Mutating a minibinder against a Limimaricola response regulator receiver protein

The target, possibly one domain of the full protein: MQYPVPDAAPEDRGSDPARIVIEVLARLKQLAPAGFALGLHIRFMTPRYMFEAYPAEWLEIYGREGLLMRDPTVRWAIGNHGAIRWSDFDEPEENGIFARARGFGLNHGHMRSIHQDGELSFGGFARTDREFTDREIDEIGALVQRLHDATHARETLGTEASARIHDMAVVMTRTAHPEG

The 71-residue starting binder: MKIKKLYLSKFKEPFLTPDGRPLYNAIVYDEDGHRELFIYGVLNEDGTVTLYDYDDNEYIIDTENLEEYKL

The two are predicted to dock like this:
Amino acid sequence: MQYPVPDAAPEDRGSDPARIVIEVLARLKQLAPAGFALGLHIRFMTPRYMFEAYPAEWLEIYGREGLLMRDPTVRWAIGNHGAIRWSDFDEPEENGIFARARGFGLNHGHMRSIHQDGELSFGGFARTDREFTDREIDEIGALVQRLHDATHARETLGTEASARIHDMAVVMTRTAHPEG
Amino acid sequence: MKIKKLYLSKFKEPFLTPDGRPLYNAIVYDEDGHRELFIYGVLNEDGTVTLYDYDDNEYIIDTENLEEYKL
Repeated sequence: MQYPVPDAAPEDRGSDPARIVIEVLARLKQLAPAGFALGLHIRFMTPRYMFEAYPAEWLEIYGREGLLMRDPTVRWAIGNHGAIRWSDFDEPEENGIFARARGFGLNHGHMRSIHQDGELSFGGFARTDREFTDREIDEIGALVQRLHDATHARETLGTEASARIHDMAVVMTRTAHPEG
Repeated sequence: MKIKKLYLSKFKEPFLTPDGRPLYNAIVYDEDGHRELFIYGVLNEDGTVTLYDYDDNEYIIDTENLEEYKL
């Protein structure tokens, strides 16, 4: 079953993008206590902004082994808009990604994907204890939509925002740019 | 920025340069262990790799000096 992305609330118009990003990430940390990995405005599988809160060792393994190219949830996100629970995948565990993720407490999760105006953003969200409820998936979808909208432009997050994100134990990564 | 680790993976769908070379997804870490985001990489005949950032700027990487390089 796929879950559509709710529209962002109208009062978010004109709000400071840095404040929105910080607010949303804080709420996502509460809703997905085992972590998440979220890429915004993706080209060729690479986001403009990436926010990660999965265990660091899992992120290292995932990157080193090139699991992005073999992850069935990523393949789904590229072709679909909405959300799908990890438990609803019929794909073979050829690379064992779900089983390996469970070794890091990523026992239950879902993928959220936004395809809007030719832009792609997606992320995975995890908890250890139980499946997400439908309302939690809807709330996460609205939060991801807010991030997508807040980061679509040339705005950069300043030093203060970066420090606050770091204090939440969220790793923020942006595209390389040699000239600043 | 000094790149120390470079992991290249083929895309499921083969994207090619105009001269027929495949594009690779590139996972990149600098000397401090921080992830650096590039949209893809291209293998060069001389054994170097050209990485492209989100704005299509080019970075030529000498793979001989990498701490880790996986293709």

The site centers on the target's loop from His41 to Met45 and the strand from Thr46 to Met50. Nearby helices contribute Glu60, Gly63, Arg64, Met69 and Arg174, so nonpolar surface lies among charged side chains. All structures here are computed, and every effect on binding is a prediction rather than a measurement. Each round starts from the best design so far, the baseline.

Round 1 mutates binder lysine 10 to glutamine and arginine 35 to histidine, both in loops. Lys10 grazes target Met69, while Arg35 rests against target Met50 and Thr173. The variant shows much poorer predicted binding. No reliable pose emerges. Histidine may lack arginine's reach, but either mutation could be responsible.

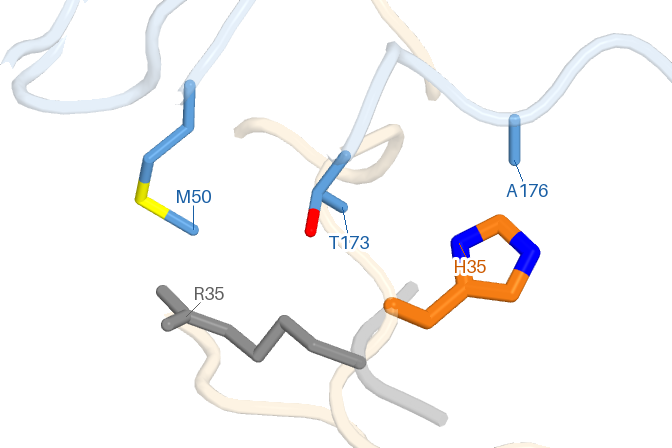
Arginine 35 to histidine on the baseline pose, with the old side chain gray, the new one orange, and target Met50, Thr173 and Ala176 blue. Only one of the repeated predictions is pictured each time, with dashes for its possible hydrogen bonds; the description keeps to bonds found in a majority of the models.

Round 2 changes binder arginine 35 to asparagine, glutamate 36 to alanine and tyrosine 54 to arginine. Arg35 touches target Met50, Glu36 skims target Ala176, and loop residue Tyr54 lies against target Arg43, Pro47 and Arg48, hydrogen bonding to the His41 backbone. Predicted affinity comes out far behind the baseline. The binder cannot be placed confidently; an arginine beside two target arginines may be repelled.

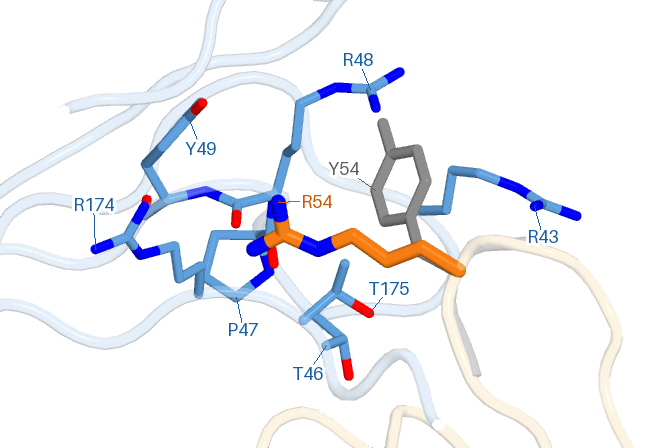
Tyrosine 54 to arginine on the baseline pose, near target Arg43, Pro47 and Arg48.

Round 3 takes binder tyrosine 7 to phenylalanine, phenylalanine 38 to tyrosine and tyrosine 40 to serine. The originals contact target Arg64, Ala176 and Phe44, respectively. The predicted change in binding is a decrease. The binder shifts, and although Phe7 still meets target Arg64, Ser40 finds no steady partner. Removing a ring from target Phe44 is a plausible cost, though not an isolated one.

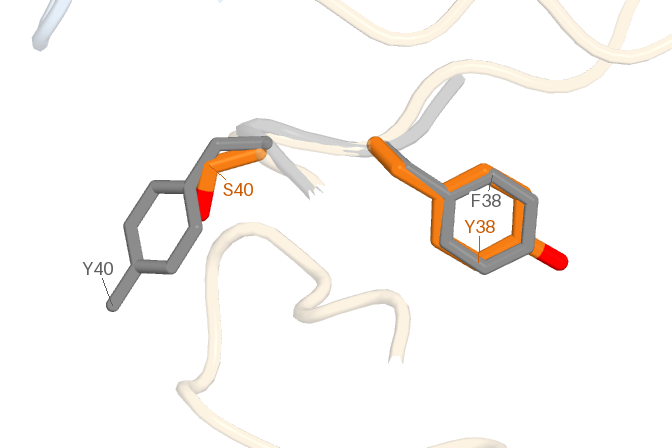
Phenylalanine 38 to tyrosine and tyrosine 40 to serine in the new pose, with no target residue close enough to draw.

Round 4 mutates binder tyrosine 7 to asparagine and tyrosine 54 to phenylalanine. Tyr7 leans on target Arg64 from the first strand, and Tyr54 bonds to target His41. The variant shows essentially unchanged predicted binding. Asn7 hardly reaches the target, while Phe54 loses the hydrogen bonds but stays against target Arg43, Pro47 and Arg48. The ring may matter more than its hydroxyl, or a new bond from binder His34 to target Arg174 may compensate. The baseline stays.

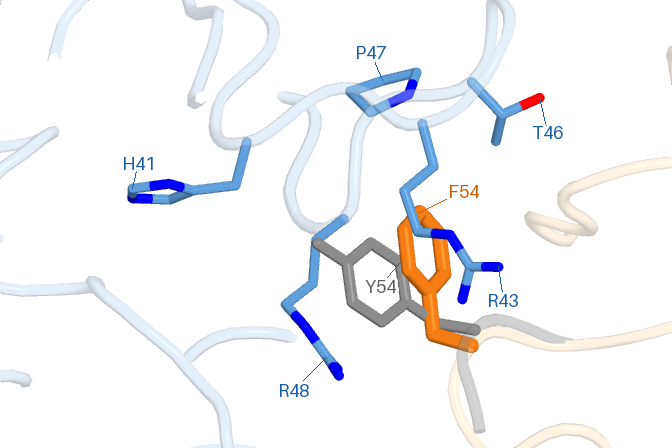
Tyrosine 54 to phenylalanine among target His41, Arg43, Thr46, Pro47 and Arg48.

Round 5 changes binder isoleucine 27 to histidine and aspartate 55 to asparagine. Ile27, on the second strand, covers target Gly63, and Asp55 brushes target His177. Modelled affinity falls far behind the baseline, and there is no dependable pose. The helix surface exposed by glycine may suit an aliphatic group better than a polar ring, but the two effects cannot be separated.

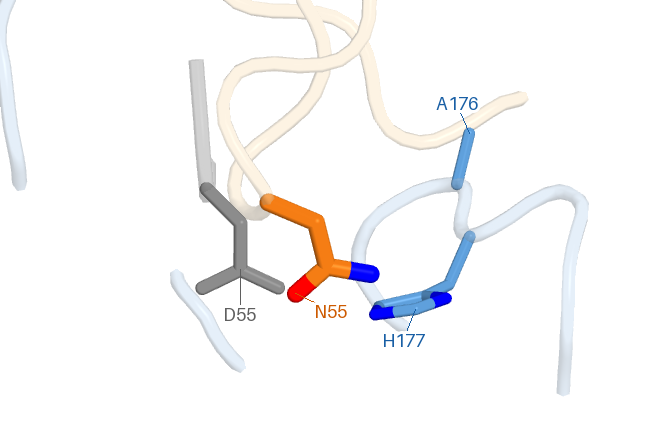
Aspartate 55 to asparagine on the baseline pose, beside target Ala176 and His177.

Round 6 mutates binder isoleucine 39 to alanine. From the third strand, Ile39 presses against target Arg43, Phe44 and Thr46. The computed effect on binding is a large decrease. No convincing complex forms, probably because a methyl group cannot fill this space at the center of the site.

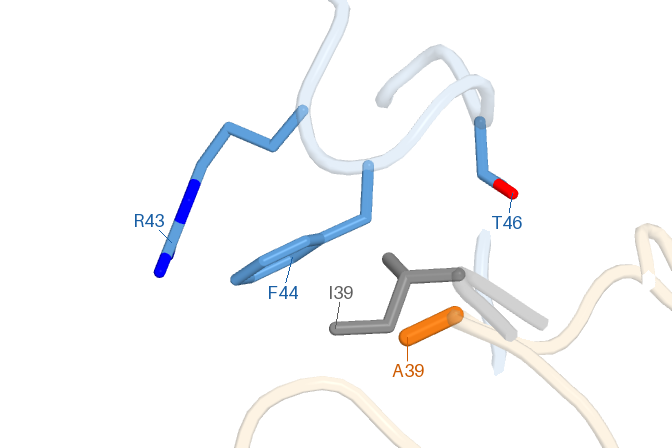
Isoleucine 39 to alanine, with target Arg43, Phe44 and Thr46.

Round 7 changes binder leucine 23 to isoleucine, in a loop touching target Phe44. The variant shows better predicted binding and becomes the baseline. Ile23 keeps that contact. Binder Ile39 gains a backbone hydrogen bond to target Thr46 and binder Glu68 a salt bridge to target Arg64, while binder Asp56 loses its bridge to target Arg43. Branching nearer the backbone may subtly adjust the fit.

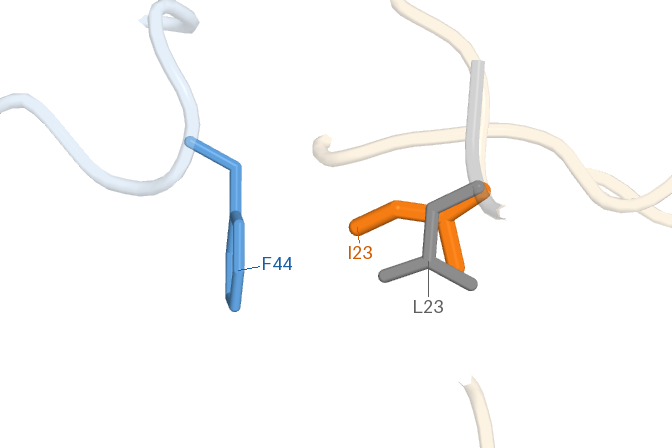
Leucine 23 to isoleucine beside target Phe44.

Round 8 takes binder phenylalanine 11 to glutamine and phenylalanine 38 to tryptophan. Phe11 sits in a loop against target Phe44, Met45 and Met69, and Phe38 touches target Ala176. Predicted affinity comes out behind the baseline. Gln11 retains only target Met69, while Trp38 meets target His177. New salt bridges elsewhere apparently fail to offset the lost nonpolar packing, though either mutation may contribute.

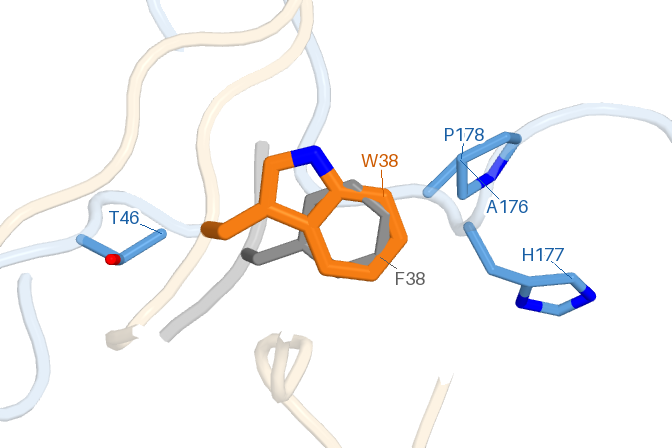
Phenylalanine 38 to tryptophan, with target Thr46, Ala176, His177 and Pro178.

Round 9 mutates binder phenylalanine 38 to isoleucine. Besides touching target Ala176, this loop residue hydrogen bonds through its backbone to target Thr46. The expected change in binding is a steep decrease. With no trustworthy pose, contacts cannot explain it; isoleucine may fit poorly among these particular neighbors.

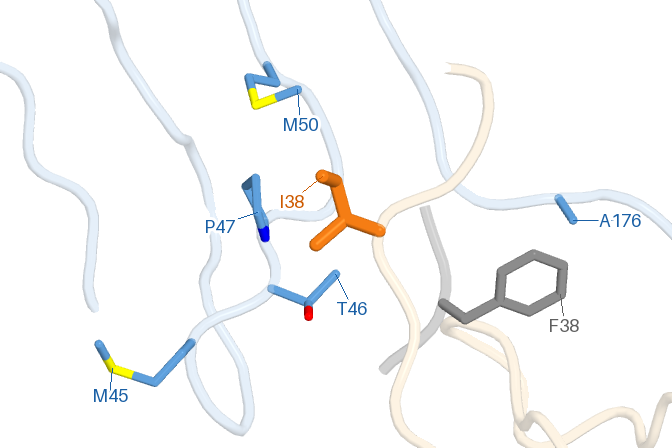
Phenylalanine 38 to isoleucine on the baseline pose, near target Met45, Thr46 and Ala176.

Round 10 changes binder leucine 37 to asparagine and isoleucine 39 to proline. Leu37 lies across target Thr46, Pro47 and Met50, while Ile39 contacts target Arg43 and Phe44. The variant shows far poorer predicted binding, and its placement is uncertain. Both are plausible causes: asparagine brings an amide to a largely nonpolar patch, and proline removes a strand's backbone hydrogen bond donor.

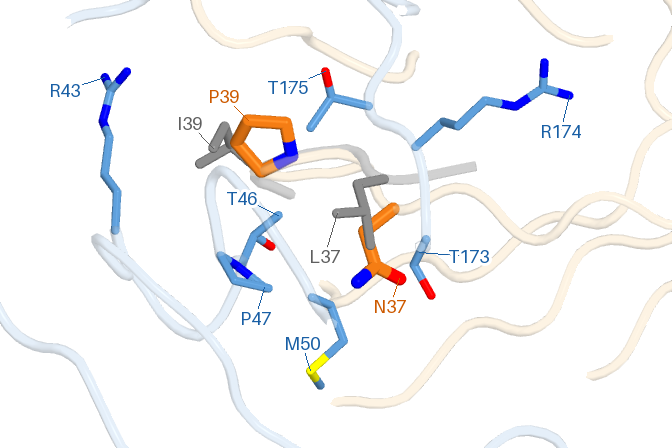
Leucine 37 to asparagine and isoleucine 39 to proline, with target Arg43, Thr46, Pro47 and Met50.

Round 11 mutates binder phenylalanine 15 to lysine, phenylalanine 38 to isoleucine and isoleucine 39 to leucine. Phe15 and Ile39 touch target Phe44, and Phe38 bonds to target Thr46. Predicted affinity comes out ahead, so all three enter the baseline. Lys15 and Leu39 still meet target Phe44, Ile38 keeps the backbone bond, and binder His34 gains a hydrogen bond to target Arg174. Since Ile38 alone fares badly, context evidently matters; perhaps the adjacent leucine accommodates its branching.

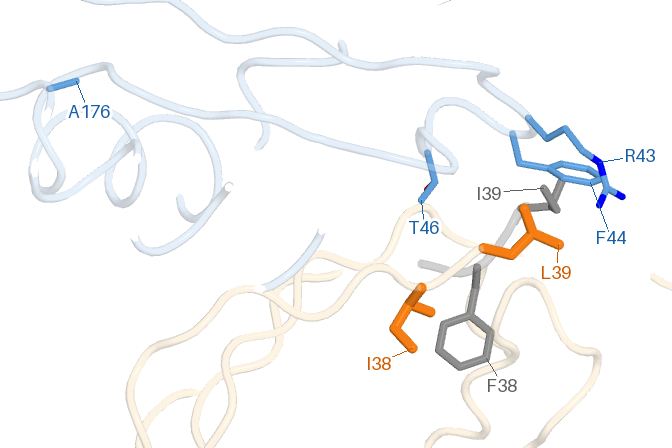
Isoleucine 39 to leucine and phenylalanine 38 to isoleucine, with target Arg43, Phe44, Thr46 and Ala176.

Round 12 takes binder tyrosine 7 to serine, lysine 15 to tyrosine and asparagine 25 to glutamine. Tyr7 now bonds to target Glu60 and covers Gly63 and Arg64; Lys15 touches target Phe44, and Asn25 target Met69. The predicted result is a large decrease in binding, with no reliable pose. Serine probably cannot span the helix as tyrosine does, but asparagine there is tolerated in round 4, so the other mutations may matter.

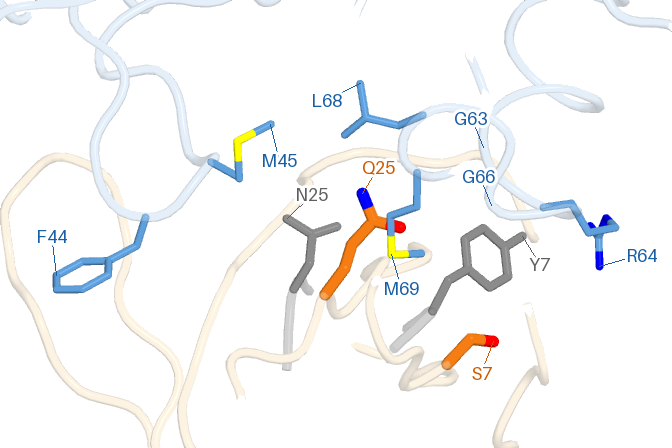
Asparagine 25 to glutamine and tyrosine 7 to serine, near target Phe44, Gly63, Arg64 and Met69.

Round 13 changes binder histidine 34 to asparagine. This loop histidine rests on target Val170 and Arg174 and hydrogen bonds to the latter. The variant shows about the same predicted binding and is not kept. Asn34 loses the packing but preserves the bond, suggesting that an acceptor is enough here.

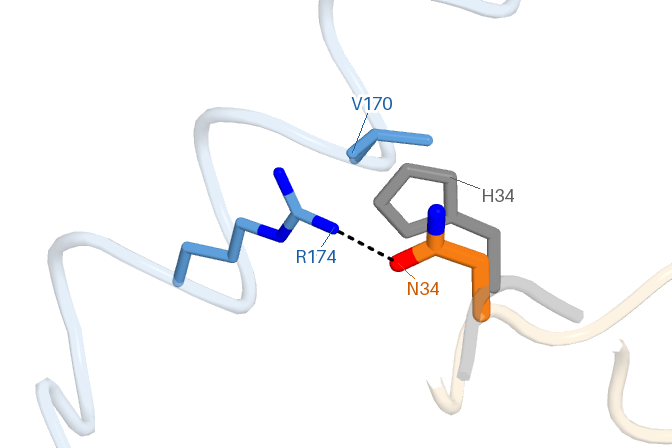
Histidine 34 to asparagine, with target Val170 and Arg174.

Round 14 combines binder lysine 12 to proline with histidine 34 to asparagine. Lys12 sits in a loop near the like charge of target Arg75, and His34 bonds to target Arg174. Modelled affinity comes out ahead, and both join the baseline. Asn34 keeps its bond, while Pro12 just grazes target Met69. Because Asn34 alone is neutral, proline likely supplies the gain, by removing repulsion or stiffening the loop.

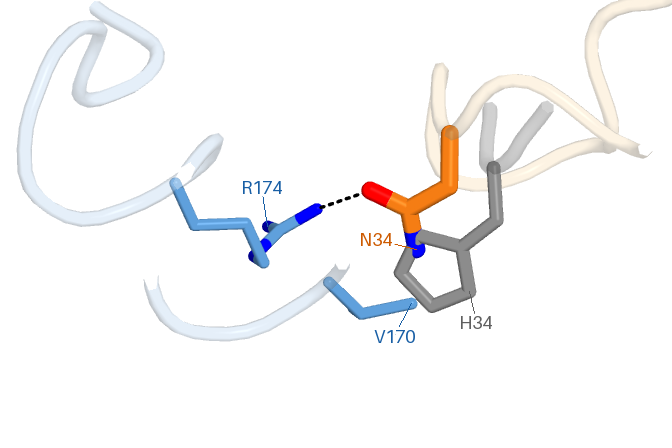
Histidine 34 to asparagine beside target Val170 and Arg174.

Round 15 mutates binder leucine 37 to valine, tyrosine 54 to valine and glutamate 68 to glutamine. Leu37 and Tyr54 both lie against target Thr46 and Pro47, and Glu68 is near target Glu60. The computed change in binding is a large decrease. The binder moves, Val37 has no stable contact, and Val54 keeps only target Arg48. The valines seem too short, outweighing any charge relief from Gln68.

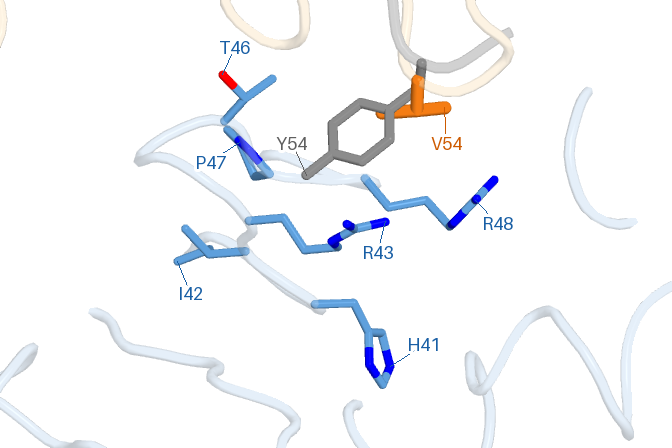
Tyrosine 54 to valine, with target His41, Arg43, Thr46, Pro47 and Arg48.

Round 16 changes binder lysine 5 to asparagine and leucine 37 to histidine. Lys5 forms a salt bridge with target Glu60, and Leu37 nestles among target Thr46, Pro47, Tyr49 and Met50. The variant shows much poorer predicted binding. Asn5 loses the bridge and His37 only skims target Pro47, so lost attraction and lost packing may both count.

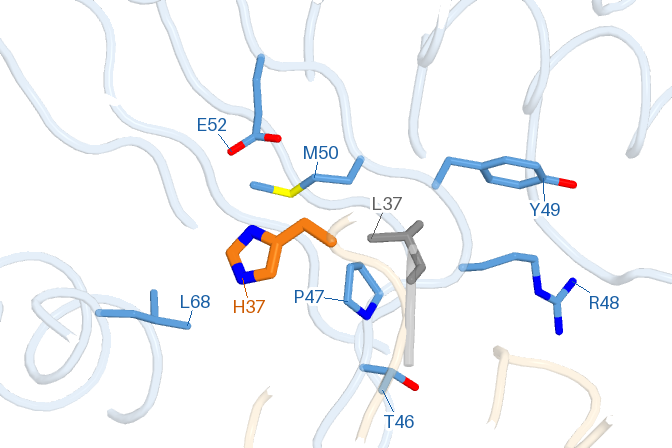
Leucine 37 to histidine, with target Thr46, Pro47, Tyr49 and Met50.

The best design comes from round 14 and is predicted to bind far better than the start. It carries Pro12, Lys15, Ile23, Asn34, Ile38 and Leu39.

Its sequence: MKIKKLYLSKFPEPKLTPDGRPIYNAIVYDEDGNRELILYGVLNEDGTVTLYDYDDNEYIIDTENLEEYKL

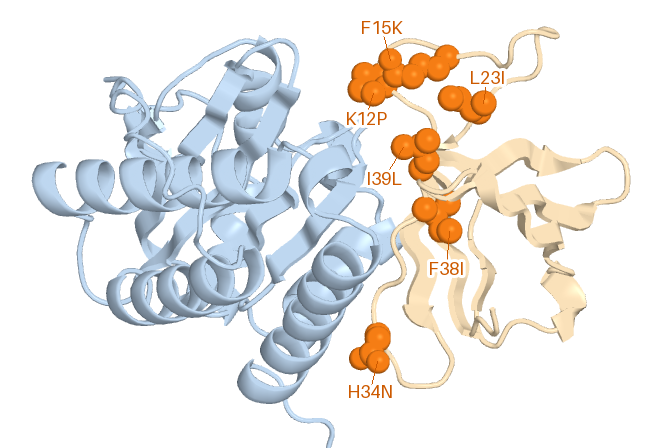
The final complex, with the target pale blue, the binder pale orange and the mutated side chains as orange spheres.

The predictions favor a nonpolar center: binder Leu37 against target Pro47 and Met50, a bulky aliphatic residue at binder position 39, and binder Phe11, Ile23 and Tyr40 around target Phe44. They also favor an aromatic ring at binder position 54, beside target Arg43 and Arg48, and a backbone hydrogen bond to target Thr46 from binder position 38, whose side chain is best chosen together with its neighbors.

At the rim, the favored design pairs binder Lys5, Arg35 and Asp55 with target Glu60, Glu52 and Arg48, respectively, and offers target Arg174 a hydrogen bond acceptor. The predictions argue most directly against alanine at binder position 39. On the less certain evidence of combined mutations, they also discourage short or polar residues at binder position 37, loss of the rings at 11, 40 and 54, and positive charge at 12 or 54.